The target is a DUF1292 domain-containing protein from Halothiobacillus, or possibly one domain of it, and the binder is a nanobody (VHH).

Target sequence: MTMASKILSIMPADDWYALISDEDEGIGYEPLTCFALVQTEEEGVLSTEVRPMVWADTAVMFADEIEGFMDLERIEEIGDDDDFDLDEEEQ

Starting nanobody: QLQLVESGGGLVQAGGSMRLSCAASGSIIISAFGWHRQAPGKQRELVAAILDSFAFYDDSVKGRFTISRDNTKNTVYLQMNSLKVEDTAVYYCARLGVRKGAEDYWGQGTQVTVSS

A model of the two together, with the target as the first chain:
């Protein structure tokens, strides 16, 4: 089976996170570097999908291929006058 | 459940223009949309895609086609100018999933026929 993929374009992914489970640390939130528009050819069939990317260790990788990947979540900052920040209330 | 309804297709002479519309019925986590086309005997291929305000175009349509969206109407458009006979196809609107294996949603397609 031969599968070929290429990135046609990248796009901003501000406020998006990949939820990645670890046996020892539980669920981590890894900010996306971008979304990628990816074309894949498998057995002569072309398909197109949008895929999340993260920085993992030494490379930018597709988040949905990382061991432990669970889901994507958007965590948008509340308000423009900055009354509260979700991260600050977790203390 | 998200539903996509395409409109605007039909018959047009080469060199002409046509605008396709794709109305979406539901909310989505991220607004990634694509226009695809399938000509007789060919595979379905991506023509244009839009994510937020960023657009991508296949080389065969750059400079002739423009994808856009109206967030107040939750509608995606494909403006097609300088149409060629080779643009004849069924055009599909799709909301693309944002991870490998995520379910995509497709319209039923609209026929565009370009006559010489």
């Amino acid at each position: 089976m031969t599968m070929a993929s290429k990135i046609l374009s990248i796009m901003p992914a501000d406020d998006w996170y990949a939820l990645i489970s670890d046996e020892d640390e539980g669920i981590g939130y890894e900010p996306l570097t971008c979304f990628a528009l990816v074309q894949t050819e498998e057995e002569g069939v072309l398909s197109t999908e949008v895929r999340p990317m993260v920085w993992a260790d030494t490379a930018v990788m597709f988040a949905d291929e990382i061991e432990g990947f669970m889901d994507l979540e958007r965590i948008e900052e509340i308000g423009d006058d900055d009354d509260f920040d979700l991260d600050e209330e977790e203390q | 459940q998200l539903q996509l309804v395409e409109s605007g297709g039909g018959l047009v002479q080469a060199g002409g223009s046509m605008r396709l519309s794709c109305a979406a019925s539901g909310s989505i986590i991220i607004s990634a949309f694509g226009w695809h086309r399938q000509a007789p005997g060919k595979q379905r291929e991506l023509v244009a895609a839009i994510l937020d305000s960023f657009a991508f175009y296949d080389d065969s349509v750059k400079g002739r086609f423009t994808i856009s969206r109206d967030n107040t109407k939750n509608t995606v458009y494909l403006q097609m100018n300088s149409l060629k006979v080779e643009d004849t196809a069924v055009y599909y609107c799709a909301r693309l999933g944002v991870r490998k294996g995520a379910e995509d949603y497709w319209g039923q397609g609209t026929q565009v026929t370009v006559s010489s």

The site consists mostly of the target's strands, which offer hydrophobic side chains such as L8, M11, W16, F35, L37 and V50, with acidic D64 and E65 on a helix. At the start, the nanobody's CDR1 loop meets W16 and F35, CDR2 covers a patch including M11 and L37, and CDR3 pairs with the backbone of V50. Numbering is sequential along each chain and follows no antibody scheme.

All structures and outcomes here are predictions, with no measured affinities behind them. Each candidate is built on and compared with the running best, initially the starting nanobody.

Problem. What does the replacement F54L do in the nanobody's CDR2?

Solution. F54L is predicted to diminish binding. F54 rests against target P12, a common pairing of an aromatic ring with proline. Leucine may be a poor substitute for that flat face, but the candidate cannot be placed reliably on the target, so its contacts are unknown. F54 stays.

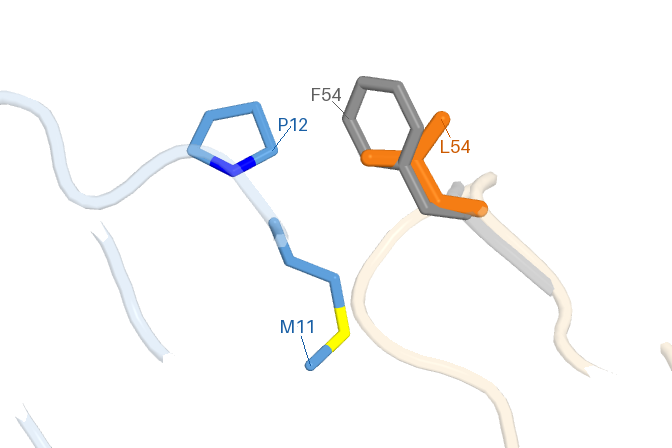
F54L is laid onto the earlier design's pose near target M11 and P12, with the old side chain gray, the new one orange and target residues blue. In every panel, a dashed line is a polar contact in that particular model; the text counts only contacts that most of the models share.

Problem. How does L51S, also in CDR2, fare?

Solution. Predicted binding is far weaker with L51S, and leucine is retained. L51 lies against target M11 and F35, hydrophobic residues that a small, polar serine would probably cover poorly. This is an inference, since the candidate's position on the target is uncertain.

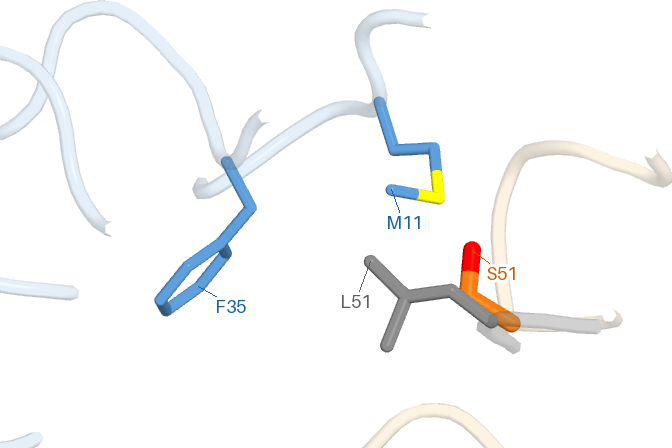
L51S is overlaid on the earlier design's pose beside target M11 and F35.

Problem. What follows from K100L in CDR3?

Solution. K100L is expected to hurt, so lysine stays. Although close to the like charge of target R51, K100 contacts R51 and D64, hydrogen-bonds to D64 through its backbone and forms a salt bridge with E65. Leucine cannot supply that bridge, a plausible cost, though no dependable pose is available to confirm it.

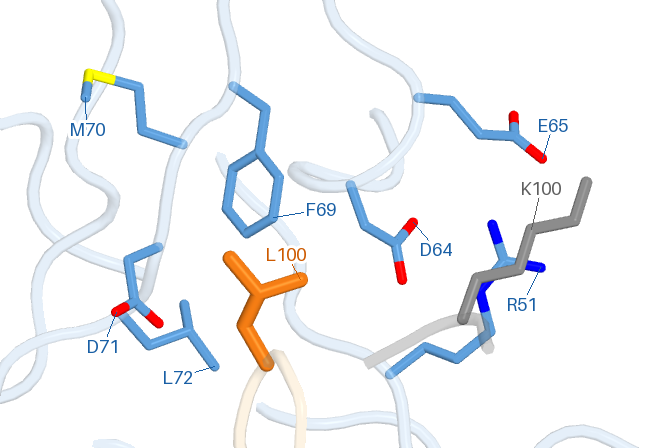
K100L is set on the earlier design's pose, with target residues including R51, D64 and E65.

Problem. What happens with F56N in CDR2?

Solution. F56N weakens predicted binding and is set aside. The phenylalanine ring spans target L8, S9 and L37. The new contacts cannot be assigned with confidence, but asparagine is presumably too short and polar for a patch containing two leucines.

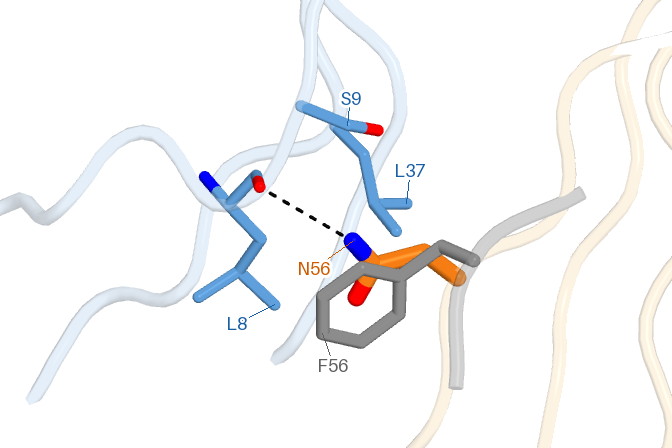
F56N is shown with target L8, S9 and L37.

Problem. How does F54R in CDR2 compare with the running best?

Solution. Predicted binding is weaker with F54R, which is dropped. A flexible, charged side chain replaces the ring that meets target P12. The modelled placement is unreliable, but together with F54L the result suggests a preference for the ring.

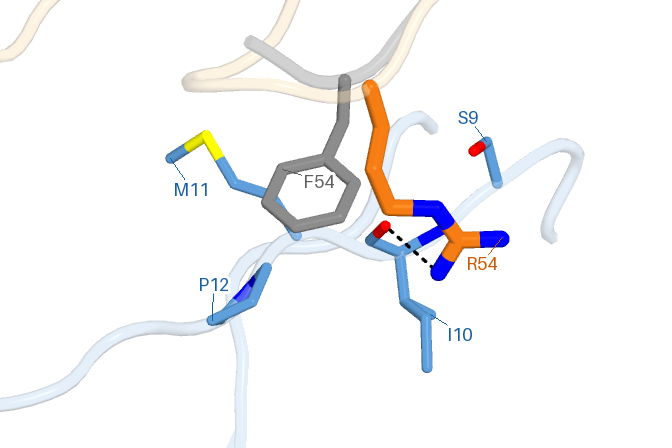
F54R appears beside target S9, I10, M11 and P12.

Problem. What is the effect of D104Q in CDR3?

Solution. D104Q is predicted to boost binding greatly and enters the running best. Aspartate only grazes target T48, whereas glutamine hydrogen-bonds to its backbone. Glutamine is longer and can donate a hydrogen bond, which probably suits this stretch of strand. Elsewhere, binder D52 gains a salt bridge with target R74, and the backbone of binder G101 gains a hydrogen bond to target E49, so the benefit may be spread across the interface.

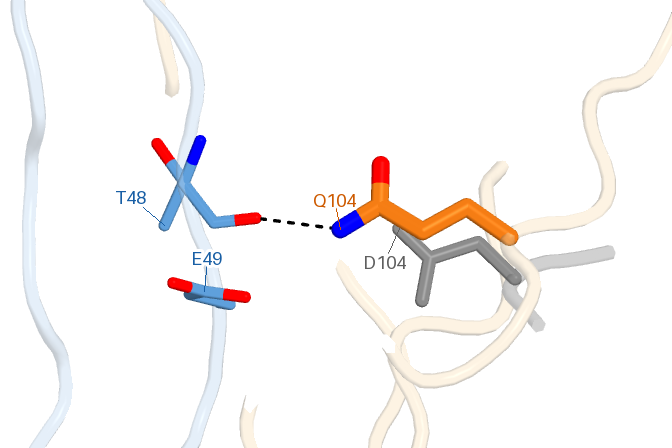
D104Q is shown with target T48 and E49.

Problem. What does V98L do in CDR3?

Solution. V98L is expected to help and is carried forward. In the running best, valine touches target F35, V50 and L72. Leucine keeps F35 and V50 and exchanges L72 for W16. Its extra reach may fit this aromatic patch more snugly.

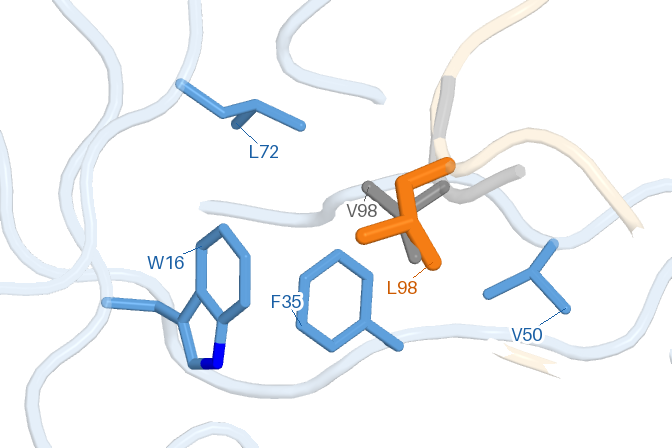
V98L is drawn among target W16, F35, V50 and L72.

Problem. How does the design respond to A32R in CDR1?

Solution. A32R makes predicted binding far weaker, so alanine remains. A32 sits against target V50, while arginine makes no consistent contact with the target. A long, charged side chain is probably hard to accommodate where a methyl group meets a hydrophobic surface.

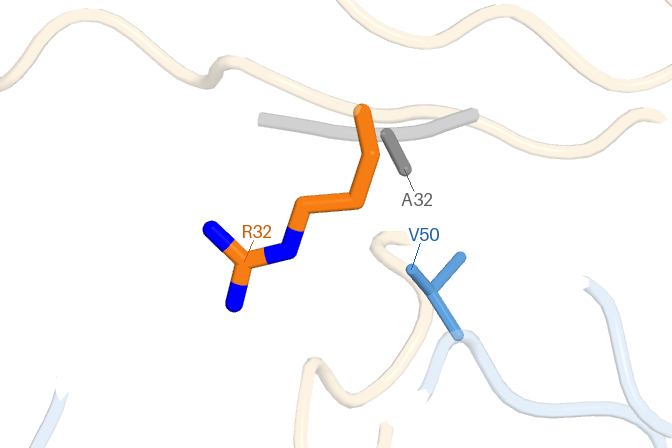
A32R appears next to target V50.

Problem. What comes of I30N, also in CDR1?

Solution. Predicted binding is stronger with I30N, and this candidate becomes the running best. Asparagine preserves isoleucine's contact with target W16 and adds a hydrogen bond to target R74, whose side chain is a natural donor to an amide oxygen. That gain seems to outweigh the loss of the salt bridge between binder R99 and target D71.

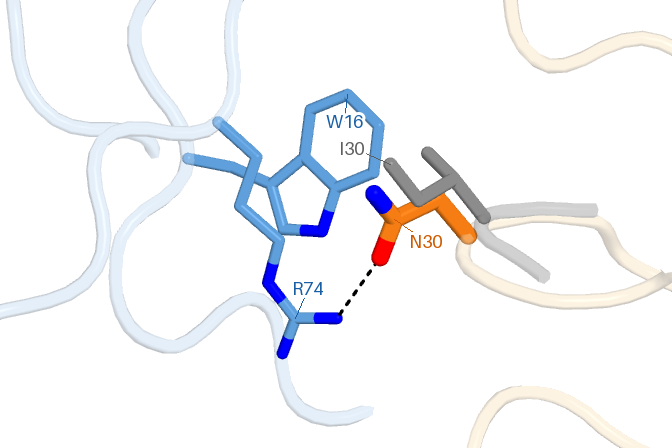
I30N is shown with target W16 and R74.

Problem. How does L51V fare in CDR2?

Solution. L51V is expected to hurt, and L51 is kept. Valine touches target M11 and F35, as leucine does, and also meets V50, so the contacts do not explain the result. Leucine's shape may simply fit better.

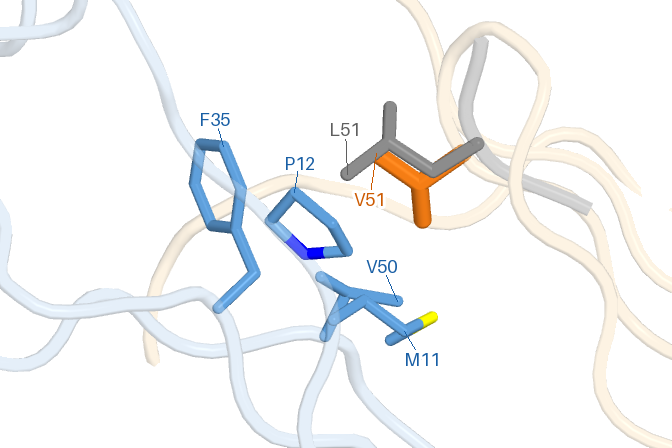
L51V is drawn with target M11, P12, F35 and V50.

Problem. What does F56L change in CDR2?

Solution. F56L is predicted to diminish binding and is not adopted. Leucine keeps target L37 and picks up M11, but gives up L8 and S9. Binder A32, A49 and L51 also lose their respective contacts with target V50, L37 and M11. The ring may therefore help seat the surrounding surface in a way that hydrophobicity alone does not.

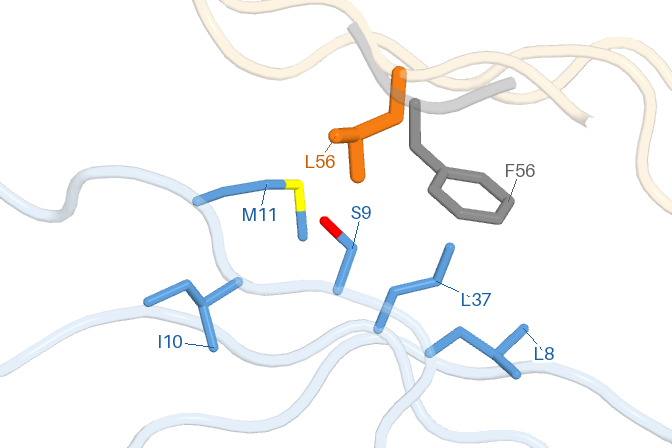
F56L appears with target L8, S9, I10, M11 and L37.

Problem. What is the outcome of N30V in CDR1?

Solution. With N30V, predicted binding is weaker, so asparagine stays. Valine still touches target W16 but cannot make the hydrogen bond to R74. Both isoleucine and valine trail asparagine here, which supports the inference that the polar contact matters.

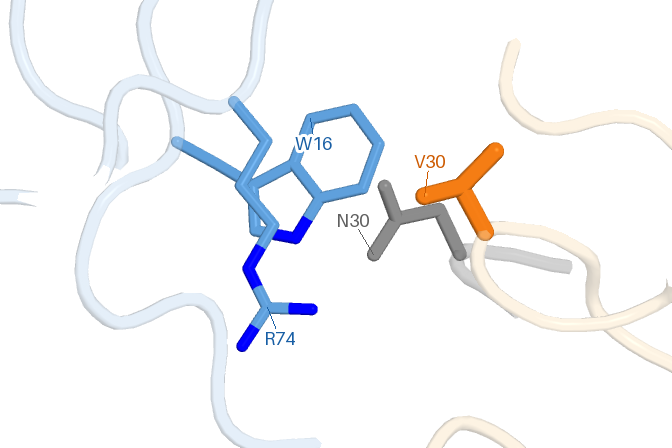
N30V is shown beside target W16 and R74.

Problem. How does R99T in CDR3 affect the design?

Solution. R99T leaves predicted binding about the same, and the running best stands. Threonine preserves the backbone pairing with target V50 and the contact with F69. It loses arginine's hydrogen bond to the M70 backbone but touches P52 and L72, while binder K100 no longer packs against target D64. These changes may roughly cancel.

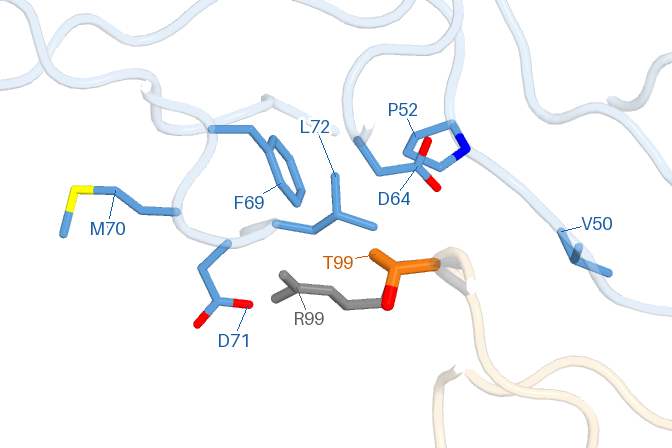
R99T is drawn with target residues including V50, P52, F69, M70 and L72.

Problem. What follows from F56Y in CDR2?

Solution. F56Y is expected neither to help nor to hurt, and F56 remains. Tyrosine covers target L8, S9 and L37 just as phenylalanine does. Given the results for asparagine and leucine, the aromatic ring appears to be the useful feature, with the hydroxyl merely tolerated.

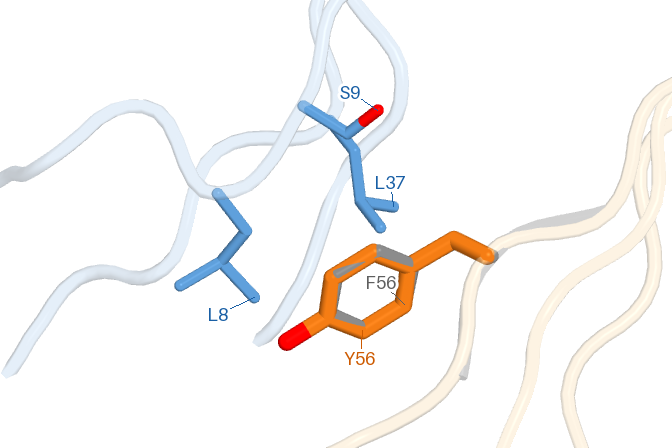
F56Y appears against target L8, S9 and L37.

Problem. What happens with K100R in CDR3?

Solution. Predicted binding is essentially unchanged by K100R, so lysine is kept. Arginine retains the contacts with target R51 and D64 and the salt bridge with E65, and still puts a positive charge near R51. It adds a hydrogen bond to the D64 backbone, and binder R99 regains its bridge with target D71, without evident benefit. Either basic residue seems to serve.

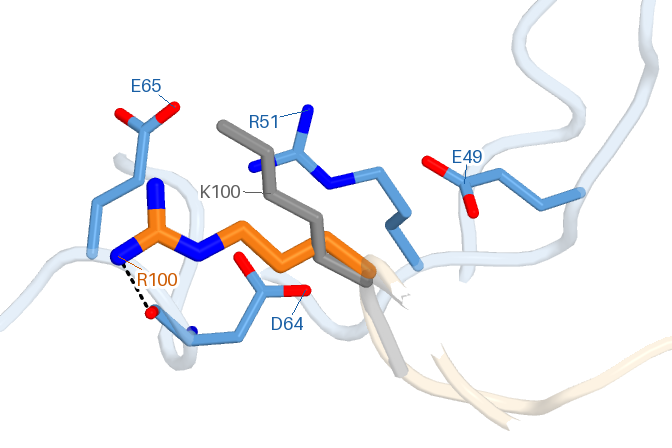
K100R is shown with target E49, R51, D64 and E65.

Problem. How does G97I in CDR3 compare with the running best?

Solution. G97I is predicted to diminish binding sharply, and glycine stays. In the running best, G97 only brushes target V50. Isoleucine pairs with the V50 backbone and rests against target E49. The bridge from binder R99 to target D71 returns, but binder G101 loses its backbone hydrogen bond to E49. These contacts hardly explain so large a drop. A branched side chain may strain a loop shape that glycine adopts easily.

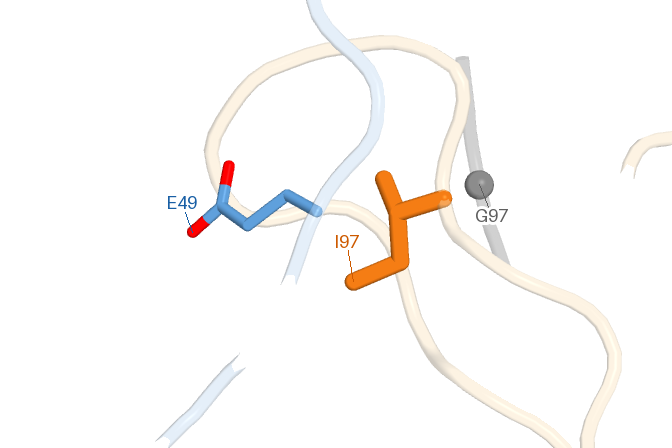
G97I is drawn beside target E49.

Problem. What is the effect of R99S in CDR3?

Solution. R99S makes little difference to predicted binding and is not carried forward. Serine keeps the backbone pairing with target V50 and the contact with F69, but lacks the bond to M70. Also lost are binder A32's contact with target V50, binder Q43's hydrogen bond to target G44, and binder K100's bridge with target E65. Why these losses cost so little is unclear, and they caution against blaming the K100L result on that bridge alone. Position 99 seems to contribute mainly through its backbone.

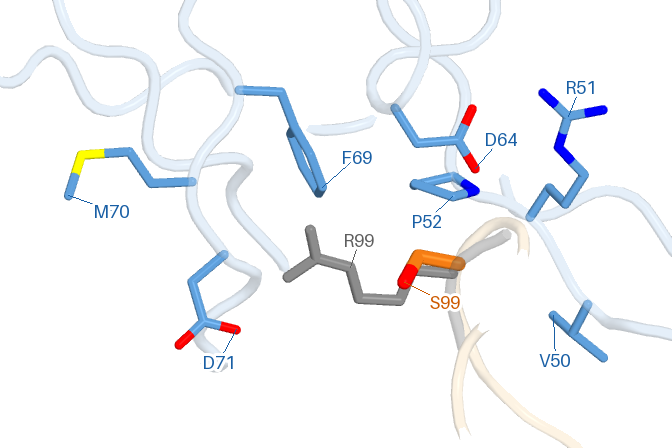
R99S appears with target residues including V50, F69, M70 and D71.

Problem. What does F54M do in CDR2?

Solution. F54M is expected to hurt, so phenylalanine is retained. Both side chains touch target M11 and P12, leaving no change in partners to explain the outcome. With leucine, arginine and methionine all falling short, a flat, rigid ring is probably the better fit.

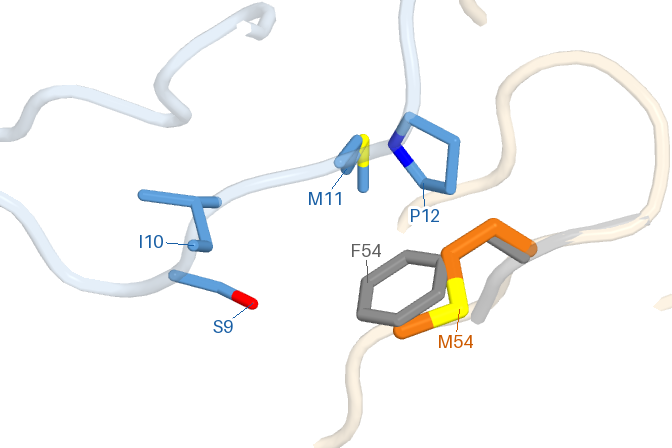
F54M is shown with target S9, I10, M11 and P12.

The best design overall carries I30N, V98L and D104Q. Its predicted binding is far stronger than that of the starting nanobody, and its interface is modelled with confidence.

Final nanobody: QLQLVESGGGLVQAGGSMRLSCAASGSIINSAFGWHRQAPGKQRELVAAILDSFAFYDDSVKGRFTISRDNTKNTVYLQMNSLKVEDTAVYYCARLGLRKGAEQYWGQGTQVTVSS

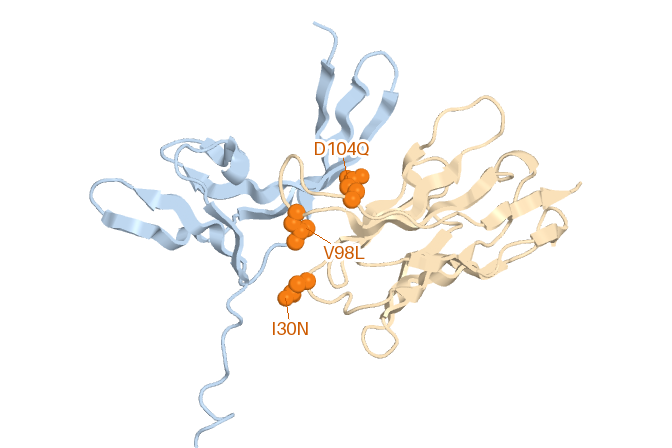
The whole final complex is shown with the target pale blue, the binder pale orange and the side chains that differ from the start as orange spheres.

For this target, the predictions favor a closely fitted hydrophobic surface. Binder L51 covers target M11 and F35, binder L98 reaches target W16, F35 and V50, and the small binder A32 meets target V50. Aromatic rings complete it: phenylalanine at 54 against target M11 and P12, and phenylalanine or tyrosine at 56 over target L8, S9 and L37.

They also favor well-placed amides, above all binder Q104 at the backbone of target T48, along with binder N30 at target R74. In CDR3, they support glycine at 97 and lysine or arginine at 100, near target D64 and E65. Position 99 accepts arginine, threonine or serine, all of which keep the backbone pairing with target V50.

The predictions argue most strongly against arginine at 32, isoleucine at 97 and serine at 51, which suggests avoiding bulk at the small positions and polarity in the hydrophobic patch. They also disfavor removing the ring at 54 or 56, shortening 51 or 98 to valine, and placing an aliphatic side chain at 30 or 100.